Study problems: fitting a nanobody to an acidic patch on a CdiI immunity protein

How does a small binding domain hold a surface crowded with carboxylates, where greasy and aromatic side chains sit between the acids? Negative charge on the binder risks repulsion, positive charge may find partners, and the nonpolar spots call for close packing. The target is a CdiI immunity protein domain-containing protein from Bacillaceae, and the binder is a nanobody. Both the structures and the verdicts on binding come from computer modelling; nothing here was measured in a laboratory.

Target sequence: MLKQLPHRMKMNMTLSIKKVFERYMASIGWDETQYDAAKLMEEWRHYLYNEAAWFAELDDAIKANPQFHEQLADRINEIIDQLVNEPPTDEQIAEINRLVERLGIDDFPYGCKLEAKYHIERLQHELKKKKS
Starting nanobody: EVQLVESGGGLVQPGGSLRLSCAASGFRLSGYDLSWVRQAPGKGLEWVSYISRSGDTINYADSVKGRFTISRDNSKNTLYLQMNSLRAEDTASYYCARQNPYSPESVVWGQGTLVTVSS

Predicted starting complex, target first:
């Protein structure tokens, strides 16, 4: 069922999953103790019905099919797996090390490129607050 | 290129000690939850110990509590299992495993190291 969708729609689906996952993880500060897969799925459902133009173009019969939703859930898990297993770049690691030193804070765990991006943006913001 | 390589296994007498190492390459060990799992000859997998990526949570199977200690050295990208007061029942291949709380199906396994406890 998902395989039969137009290529452009499959691309938009993938980008939507990344966008929603990144937004959710930022909202909980990448804190694993706050991670709630059910809440992530609520954010995903809200996005589909309120923000996703590609989903609005889908036939209502497809949207009502339980098999479609099973396949979509499997795809979401597949994409999340890819995102959380992509390692940070050497540049990201170096940037976090510099920010940690300049702010005088302890090291913290991070495992993937997307998580490193979140922390760089957060720490750069904190550094600018201290200079203003 | 993500790899886990265990070492430190061998033959030891009952009551002896061993320290297993698990060297990680291709990723930052500090970003992941880690476990030791063992498989006795002809048996299924048995979970042994777990350490969260923050280090705040450490758990042991009842069969090893008080005898085994899990630890990590993030500067060496290495996970350890200190095994004391070894018993014949501890004879197994020992595997380290990398887990991710956001992708529980994404487990990276080591190749294993054999521990034999025998007089």

Residues are numbered sequentially along each chain, not by an antibody scheme. In the starting model, the binder's Arg53 forms salt bridges with target Glu32 and Glu115, while its Tyr102 packs among Met25, Trp30, Glu32, Tyr35 and Val84. The starting nanobody is the first working design. Each mutant changes the current working design, and replaces it only if predicted to bind better.

1. Problem: Glu105, in CDR3 of the binder, has no steady contact with the target. The mutation is Glu105→Arg, a reversal of charge. Assuming this mutant were built, would it beat the working design at binding the target?
Solution: Most likely, yes; the prediction is better, and Arg105 is carried forward. Arg105 makes no steady contact either, though the binder's Asn100 gains a hydrogen bond to the backbone of target Val84. A plausible reason is charge at a distance: a positive residue suits an acidic surface better than a negative one.

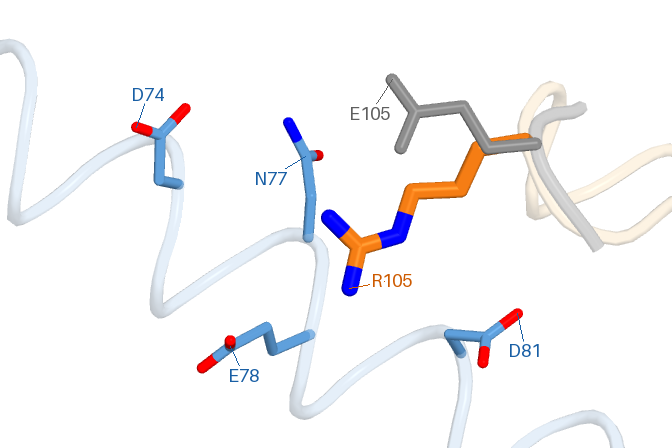
Close-up of Glu105→Arg, with the old side chain gray, the new one orange, and target residues Asp74, Asn77, Glu78 and Asp81 blue. Only one of the repeated predictions is pictured each time, with dashes for its possible hydrogen bonds; the text goes by what most predictions agree on, which may be fewer bonds.

2. Problem: Ser106, also in CDR3, hydrogen-bonds to target Asp81 and Asn85. The mutation is Ser106→Glu. Which direction does predicted binding move?
Solution: Downward, and by a large margin; Ser106 stays. Glu106 packs on Asp81 but loses both hydrogen bonds, and two negative charges now sit close together. Their repulsion probably accounts for much of the predicted loss.

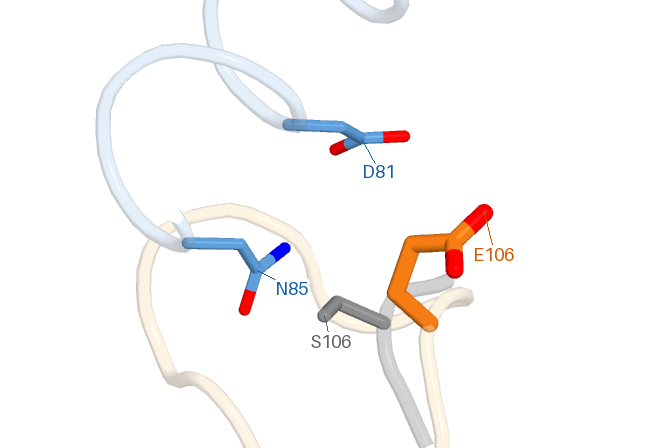
Close-up of Ser106→Glu beside target residues Asp81 and Asn85.

3. Problem: Tyr32, in CDR1, packs on target Gly111 in the working design. The mutation is Tyr32→Arg. Is this mutant predicted to be the better binder?
Solution: No, it is predicted worse, and Tyr32 stays. Arg32 hydrogen-bonds to the backbone of Val84 and Gly111, but the packing on Gly111 disappears, as does the hydrogen bond from the binder's Asn100 to the Val84 backbone. Perhaps the new polar contacts don't repay the loss of an aromatic ring.

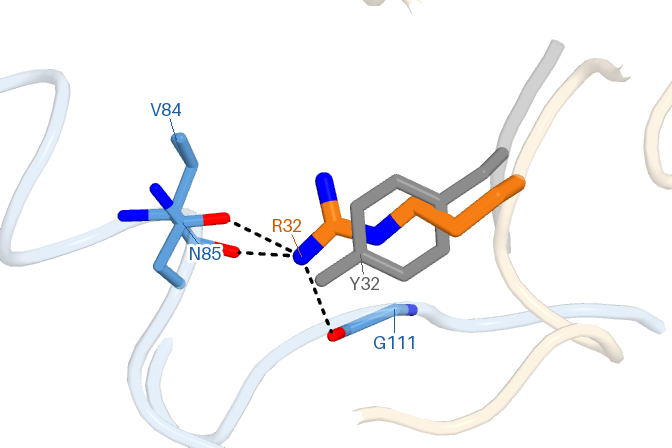
Close-up of Tyr32→Arg near target residues Val84, Asn85 and Gly111.

4. Problem: Arg28, in CDR1, packs on target Pro88, Ile93 and Tyr110 and hydrogen-bonds to the backbone of Tyr110. The mutation is Arg28→Tyr. If this mutant were made, would it be expected to outbind the working design?
Solution: Probably not; it is predicted to fall far short, so Arg28 stays. The model doesn't place the mutant reliably, so no new contacts can be read. One possible reason is that tyrosine, though able to pack, lacks arginine's positive charge.

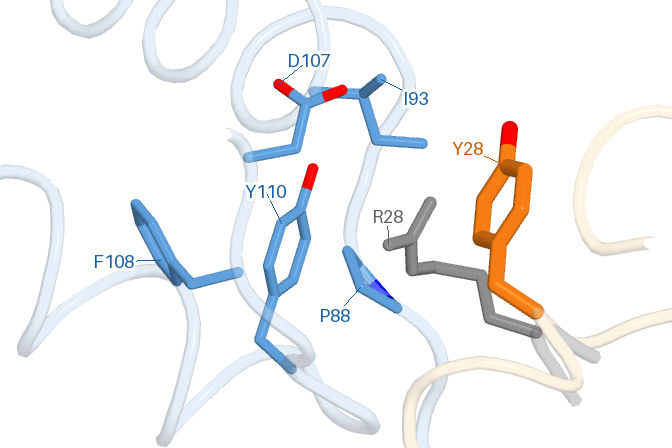
Close-up of Arg28→Tyr with target residues Pro88, Ile93, Asp107, Phe108 and Tyr110.

5. Problem: Return to Tyr32 in CDR1, with its packing on target Gly111. The mutation is now Tyr32→Lys. Which way does predicted binding go?
Solution: Sharply downward; Tyr32 is kept. No dependable placement emerges for Lys32, so its contacts remain unknown. As with arginine, a flexible charged chain has replaced an aromatic ring, which may suit this spot poorly.

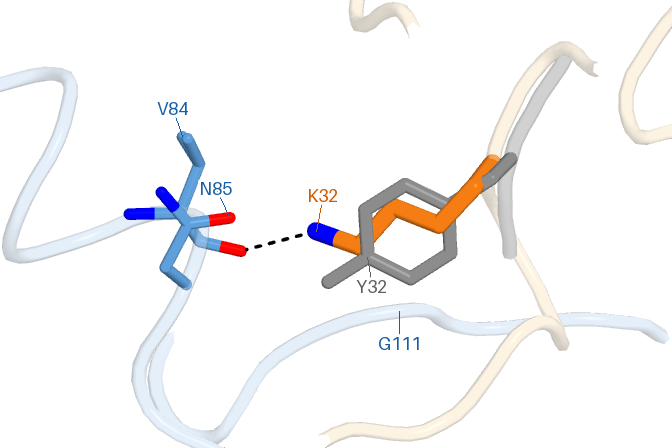
Close-up of Tyr32→Lys near target residues Val84, Asn85 and Gly111.

6. Problem: Arg53, in CDR2, forms salt bridges with target Glu32 and Glu115, packs on Glu32 and Pro109, and hydrogen-bonds to the backbone of Trp30. The mutation is Arg53→Gly. Is the mutant predicted to be the better binder?
Solution: No, it is predicted much worse, and Arg53 remains. The interface is not modelled with confidence, so nothing can be said about replacement contacts. Glycine has no side chain with which to pair with the two glutamates, the likeliest source of the loss.

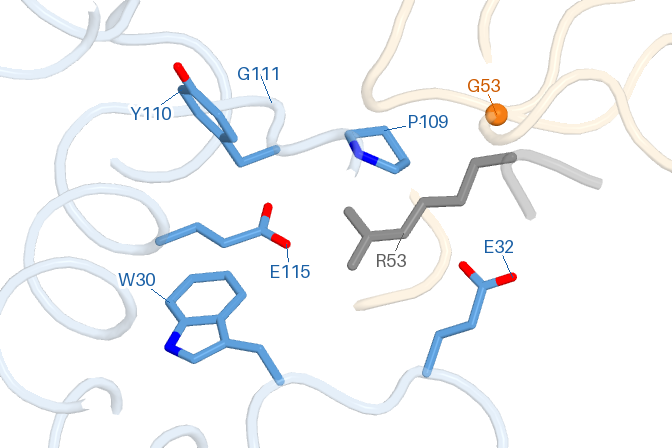
Close-up of Arg53→Gly with target residues Trp30, Glu32, Pro109, Tyr110, Gly111 and Glu115.

7. Problem: The same Arg53, with the same salt bridges, packing and hydrogen bond, is exchanged for a large aromatic residue: Arg53→Trp. Would this mutant, once built, be expected to beat the working design?
Solution: Probably not; a large predicted drop leaves Arg53 in place. Again the modelled placement is too uncertain to list contacts. Tryptophan offers bulk but no positive charge, so size alone seems a poor substitute between two glutamates.

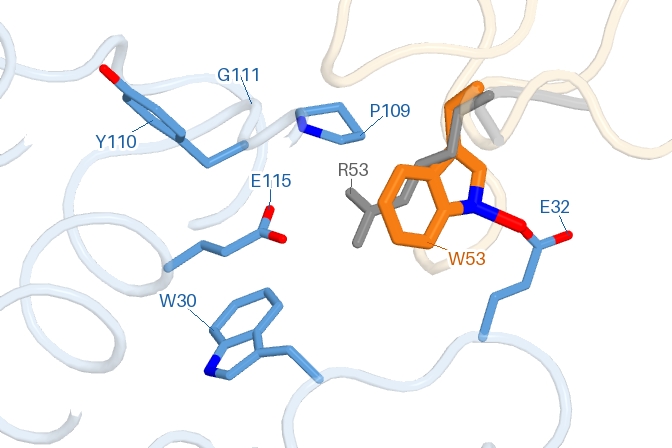
Close-up of Arg53→Trp with target residues Trp30, Glu32, Pro109, Tyr110, Gly111 and Glu115.

8. Problem: Ser30, in CDR1, only grazes target Pro109 and Tyr110. The mutation is Ser30→Arg. In which direction does predicted binding shift?
Solution: Downward; Ser30 stays. Arg30 does form a salt bridge with Asp107 and packs on Asp107 and Pro109. Elsewhere, however, the binder's Arg53 stops packing on Glu32, and Asn100 loses its hydrogen bond to the Val84 backbone. The new salt bridge may simply not offset those losses.

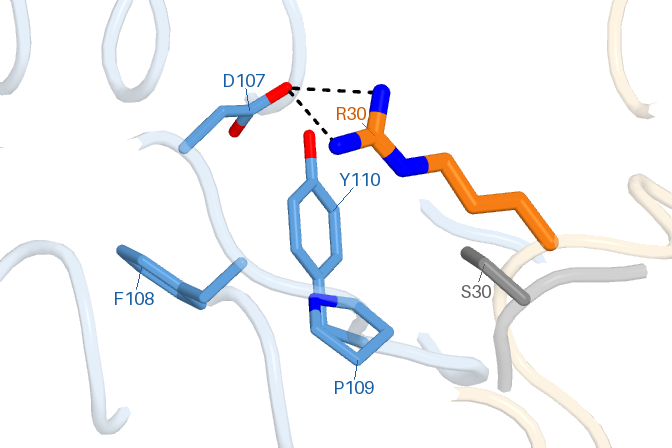
Close-up of Ser30→Arg with target residues Asp107, Phe108, Pro109 and Tyr110.

9. Problem: Tyr32 in CDR1 still packs on target Gly111. The mutation is Tyr32→Phe, which removes only the hydroxyl group. Is this mutant predicted to bind better than the working design?
Solution: Yes, it is predicted better, and Phe32 joins Arg105 in the working design. Phe32 keeps the packing on Gly111, with no other change in contacts to explain the gain. The inference is that this spot rewards a nonpolar ring and has little use for the hydroxyl.

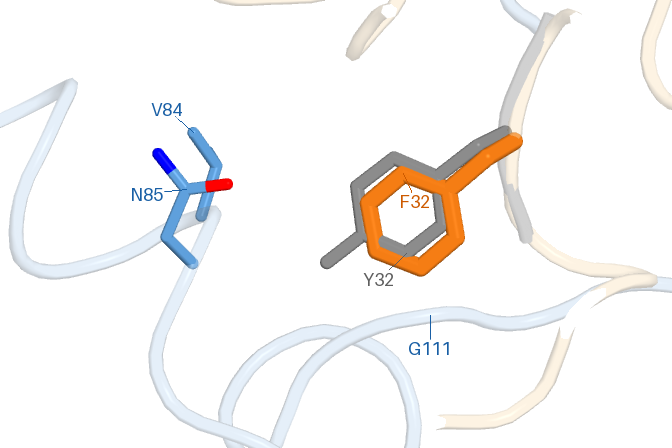
Close-up of Tyr32→Phe near target residues Val84, Asn85 and Gly111.

10. Problem: Ser103, in CDR3, hydrogen-bonds to target Asp81 and packs on it. The mutation is Ser103→Pro. Supposing the mutant were built, would it be likely to surpass the working design?
Solution: Probably not; it is predicted worse, and Ser103 stays. Pro103 packs on Tyr35 instead, and the neighboring Pro104 picks up Asn77 and Ile80. In exchange, the contacts with Asp81 go, Asn100 loses its hydrogen bond to the Val84 backbone, and Tyr102 loses both its packing on Val84 and its hydrogen bond to the Glu32 backbone. Added nonpolar packing seems not to cover the lost polar contacts.

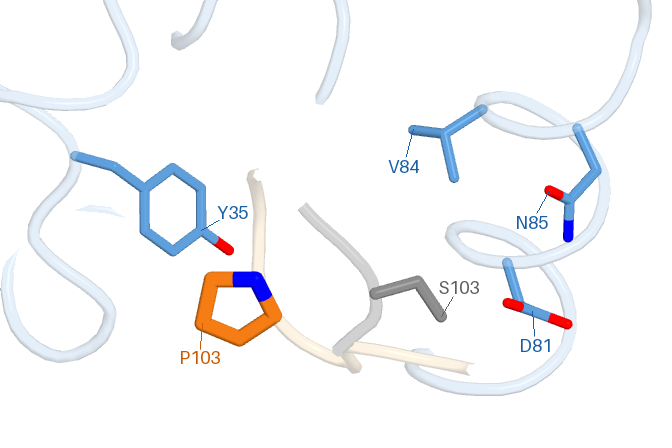
Close-up of Ser103→Pro with target residues Tyr35, Asp81, Val84 and Asn85.

11. Problem: Asp33, in CDR1, has no steady contact in the working design, although in the starting model it lay close to the like-charged Glu32 of the target. The mutation is Asp33→His. Which direction does predicted binding take?
Solution: Upward; His33 is carried forward with Arg105 and Phe32. His33 just brushes Glu32, and the binder's Ser30 now packs on Pro109. Removing a negative charge near a target glutamate is the probable benefit.

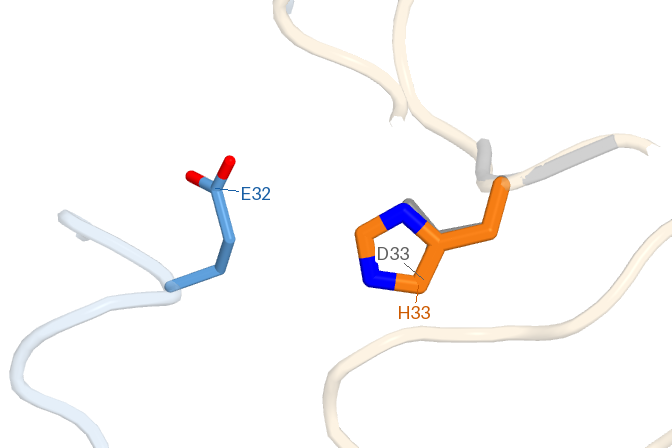
Close-up of Asp33→His beside target residue Glu32.

12. Problem: Tyr102, in CDR3, packs on target Met25, Trp30, Glu32, Tyr35 and Val84, and hydrogen-bonds to the backbone of Trp30 and Glu32. The mutation is Tyr102→Trp. Is the mutant predicted to be the better binder?
Solution: No, the two are predicted to be comparable, so Tyr102 stays. Trp102 keeps all that packing and adds Asp31, but gives up both hydrogen bonds, while the binder's Pro101 loses its packing on Glu32. Gains and losses may roughly cancel.

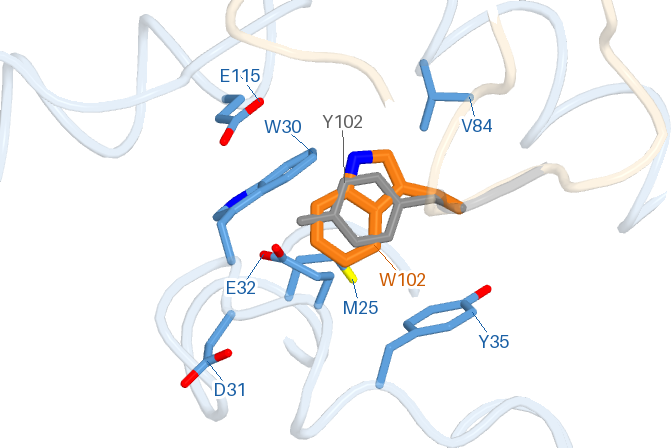
Close-up of Tyr102→Trp with target residues Met25, Trp30, Asp31, Glu32, Tyr35, Val84 and Glu115.

13. Problem: Tyr102 is tested again, with the same packing and the same two hydrogen bonds at stake. The mutation is Tyr102→Phe. Would this mutant, if built, be expected to improve on the working design?
Solution: Probably not; the prediction puts them about even, and Tyr102 is retained. Phe102 keeps the full set of packing contacts without the hydrogen bonds. Ser30 stops packing on Pro109, and Ser103 on Asp81. Broad aromatic packing, common to all three residues tried here, probably matters most.

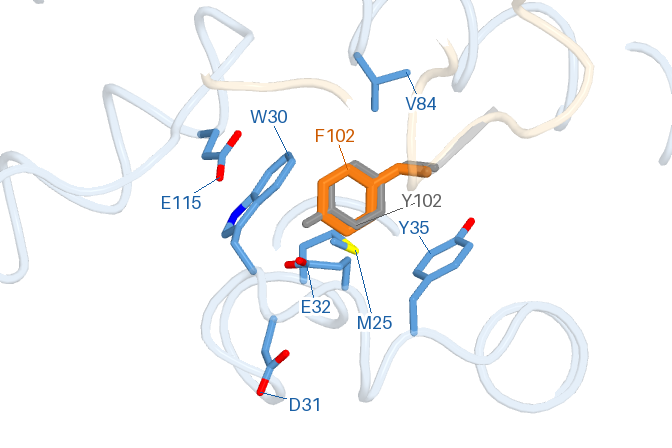
Close-up of Tyr102→Phe with target residues Met25, Trp30, Asp31, Glu32, Tyr35, Val84 and Glu115.

14. Problem: Asn100, in CDR3, packs on target Val84, hydrogen-bonds to its backbone, and hydrogen-bonds to Asn85. The mutation is Asn100→Asp, similar in size but negatively charged. Where does predicted binding head?
Solution: Steeply downward; Asn100 stays. Asp100 still packs on Val84, but both hydrogen bonds vanish. Packing also slips elsewhere: Ser30 on Pro109, Tyr102 on Val84, and Ser103 on Asp81. A negative charge in place of a neutral amide probably suits this acidic site badly.

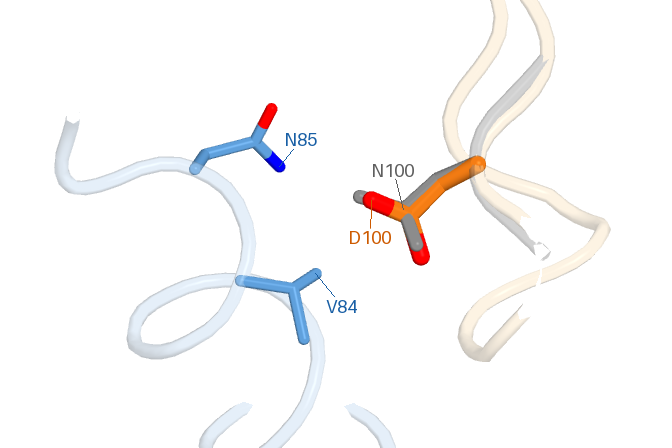
Close-up of Asn100→Asp with target residues Val84 and Asn85.

15. Problem: Arg53 in CDR2 still holds its salt bridges to target Glu32 and Glu115, its packing on Glu32 and Pro109, and its hydrogen bond to the Trp30 backbone. The mutation is Arg53→His. Is this mutant predicted to be the better binder?
Solution: No, it is predicted far worse, and Arg53 stays. His53 hydrogen-bonds to Glu32 and packs on it, but the other contacts are gone. Histidine is shorter and usually carries little positive charge, so it probably can't serve both glutamates.

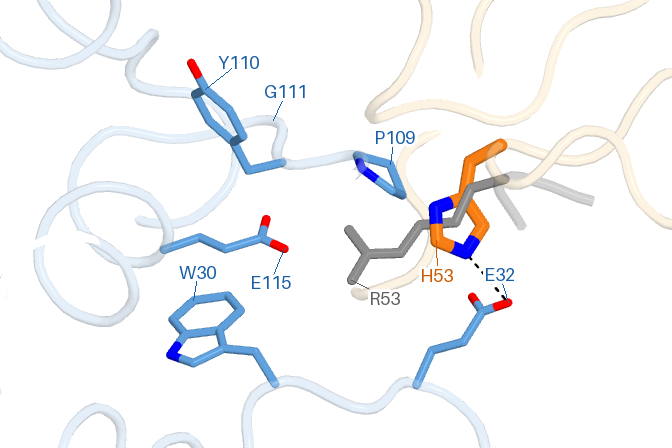
Close-up of Arg53→His with target residues Trp30, Glu32, Pro109, Tyr110, Gly111 and Glu115.

The best design overall is therefore the working design with Glu105→Arg + Tyr32→Phe + Asp33→His, predicted to bind far better than the starting nanobody.

Final nanobody: EVQLVESGGGLVQPGGSLRLSCAASGFRLSGFHLSWVRQAPGKGLEWVSYISRSGDTINYADSVKGRFTISRDNSKNTLYLQMNSLRAEDTASYYCARQNPYSPRSVVWGQGTLVTVSS

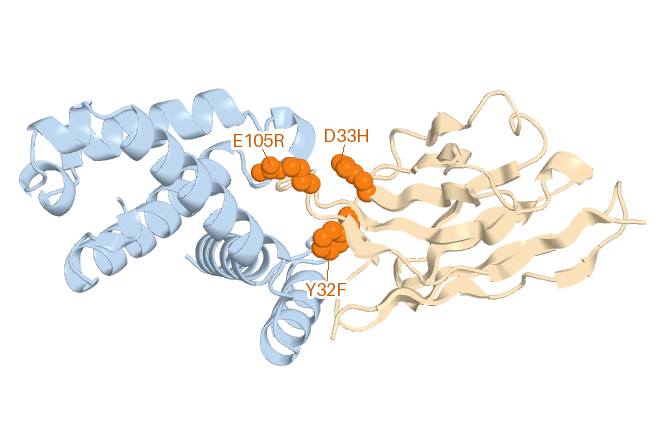
The whole final complex, with the target pale blue, the binder pale orange, and the side chains that differ from the start shown as orange spheres.

What does this target want from a binder? The predictions favor arginine at position 53, where it can pair with Glu32 and Glu115; glycine, tryptophan and histidine all fall far short. They favor arginine over tyrosine at 28, near Ile93 and Tyr110. Position 32 calls for an uncharged aromatic ring against Gly111, with phenylalanine ahead of tyrosine and both ahead of lysine or arginine. Position 102 needs a large aromatic side chain, but tyrosine, tryptophan and phenylalanine are predicted to serve about equally well. Along Asp81, Val84 and Asn85, small or neutral polar residues do best: serine at 103 and 106, asparagine at 100. Above all, avoid adding negative charge here, as the losses at 100 and 106 suggest; the gains from removing it at 33 and 105 point the same way. Positive charge is no cure-all, though: at 30 and 32 it is predicted to hurt, even where arginine finds new partners.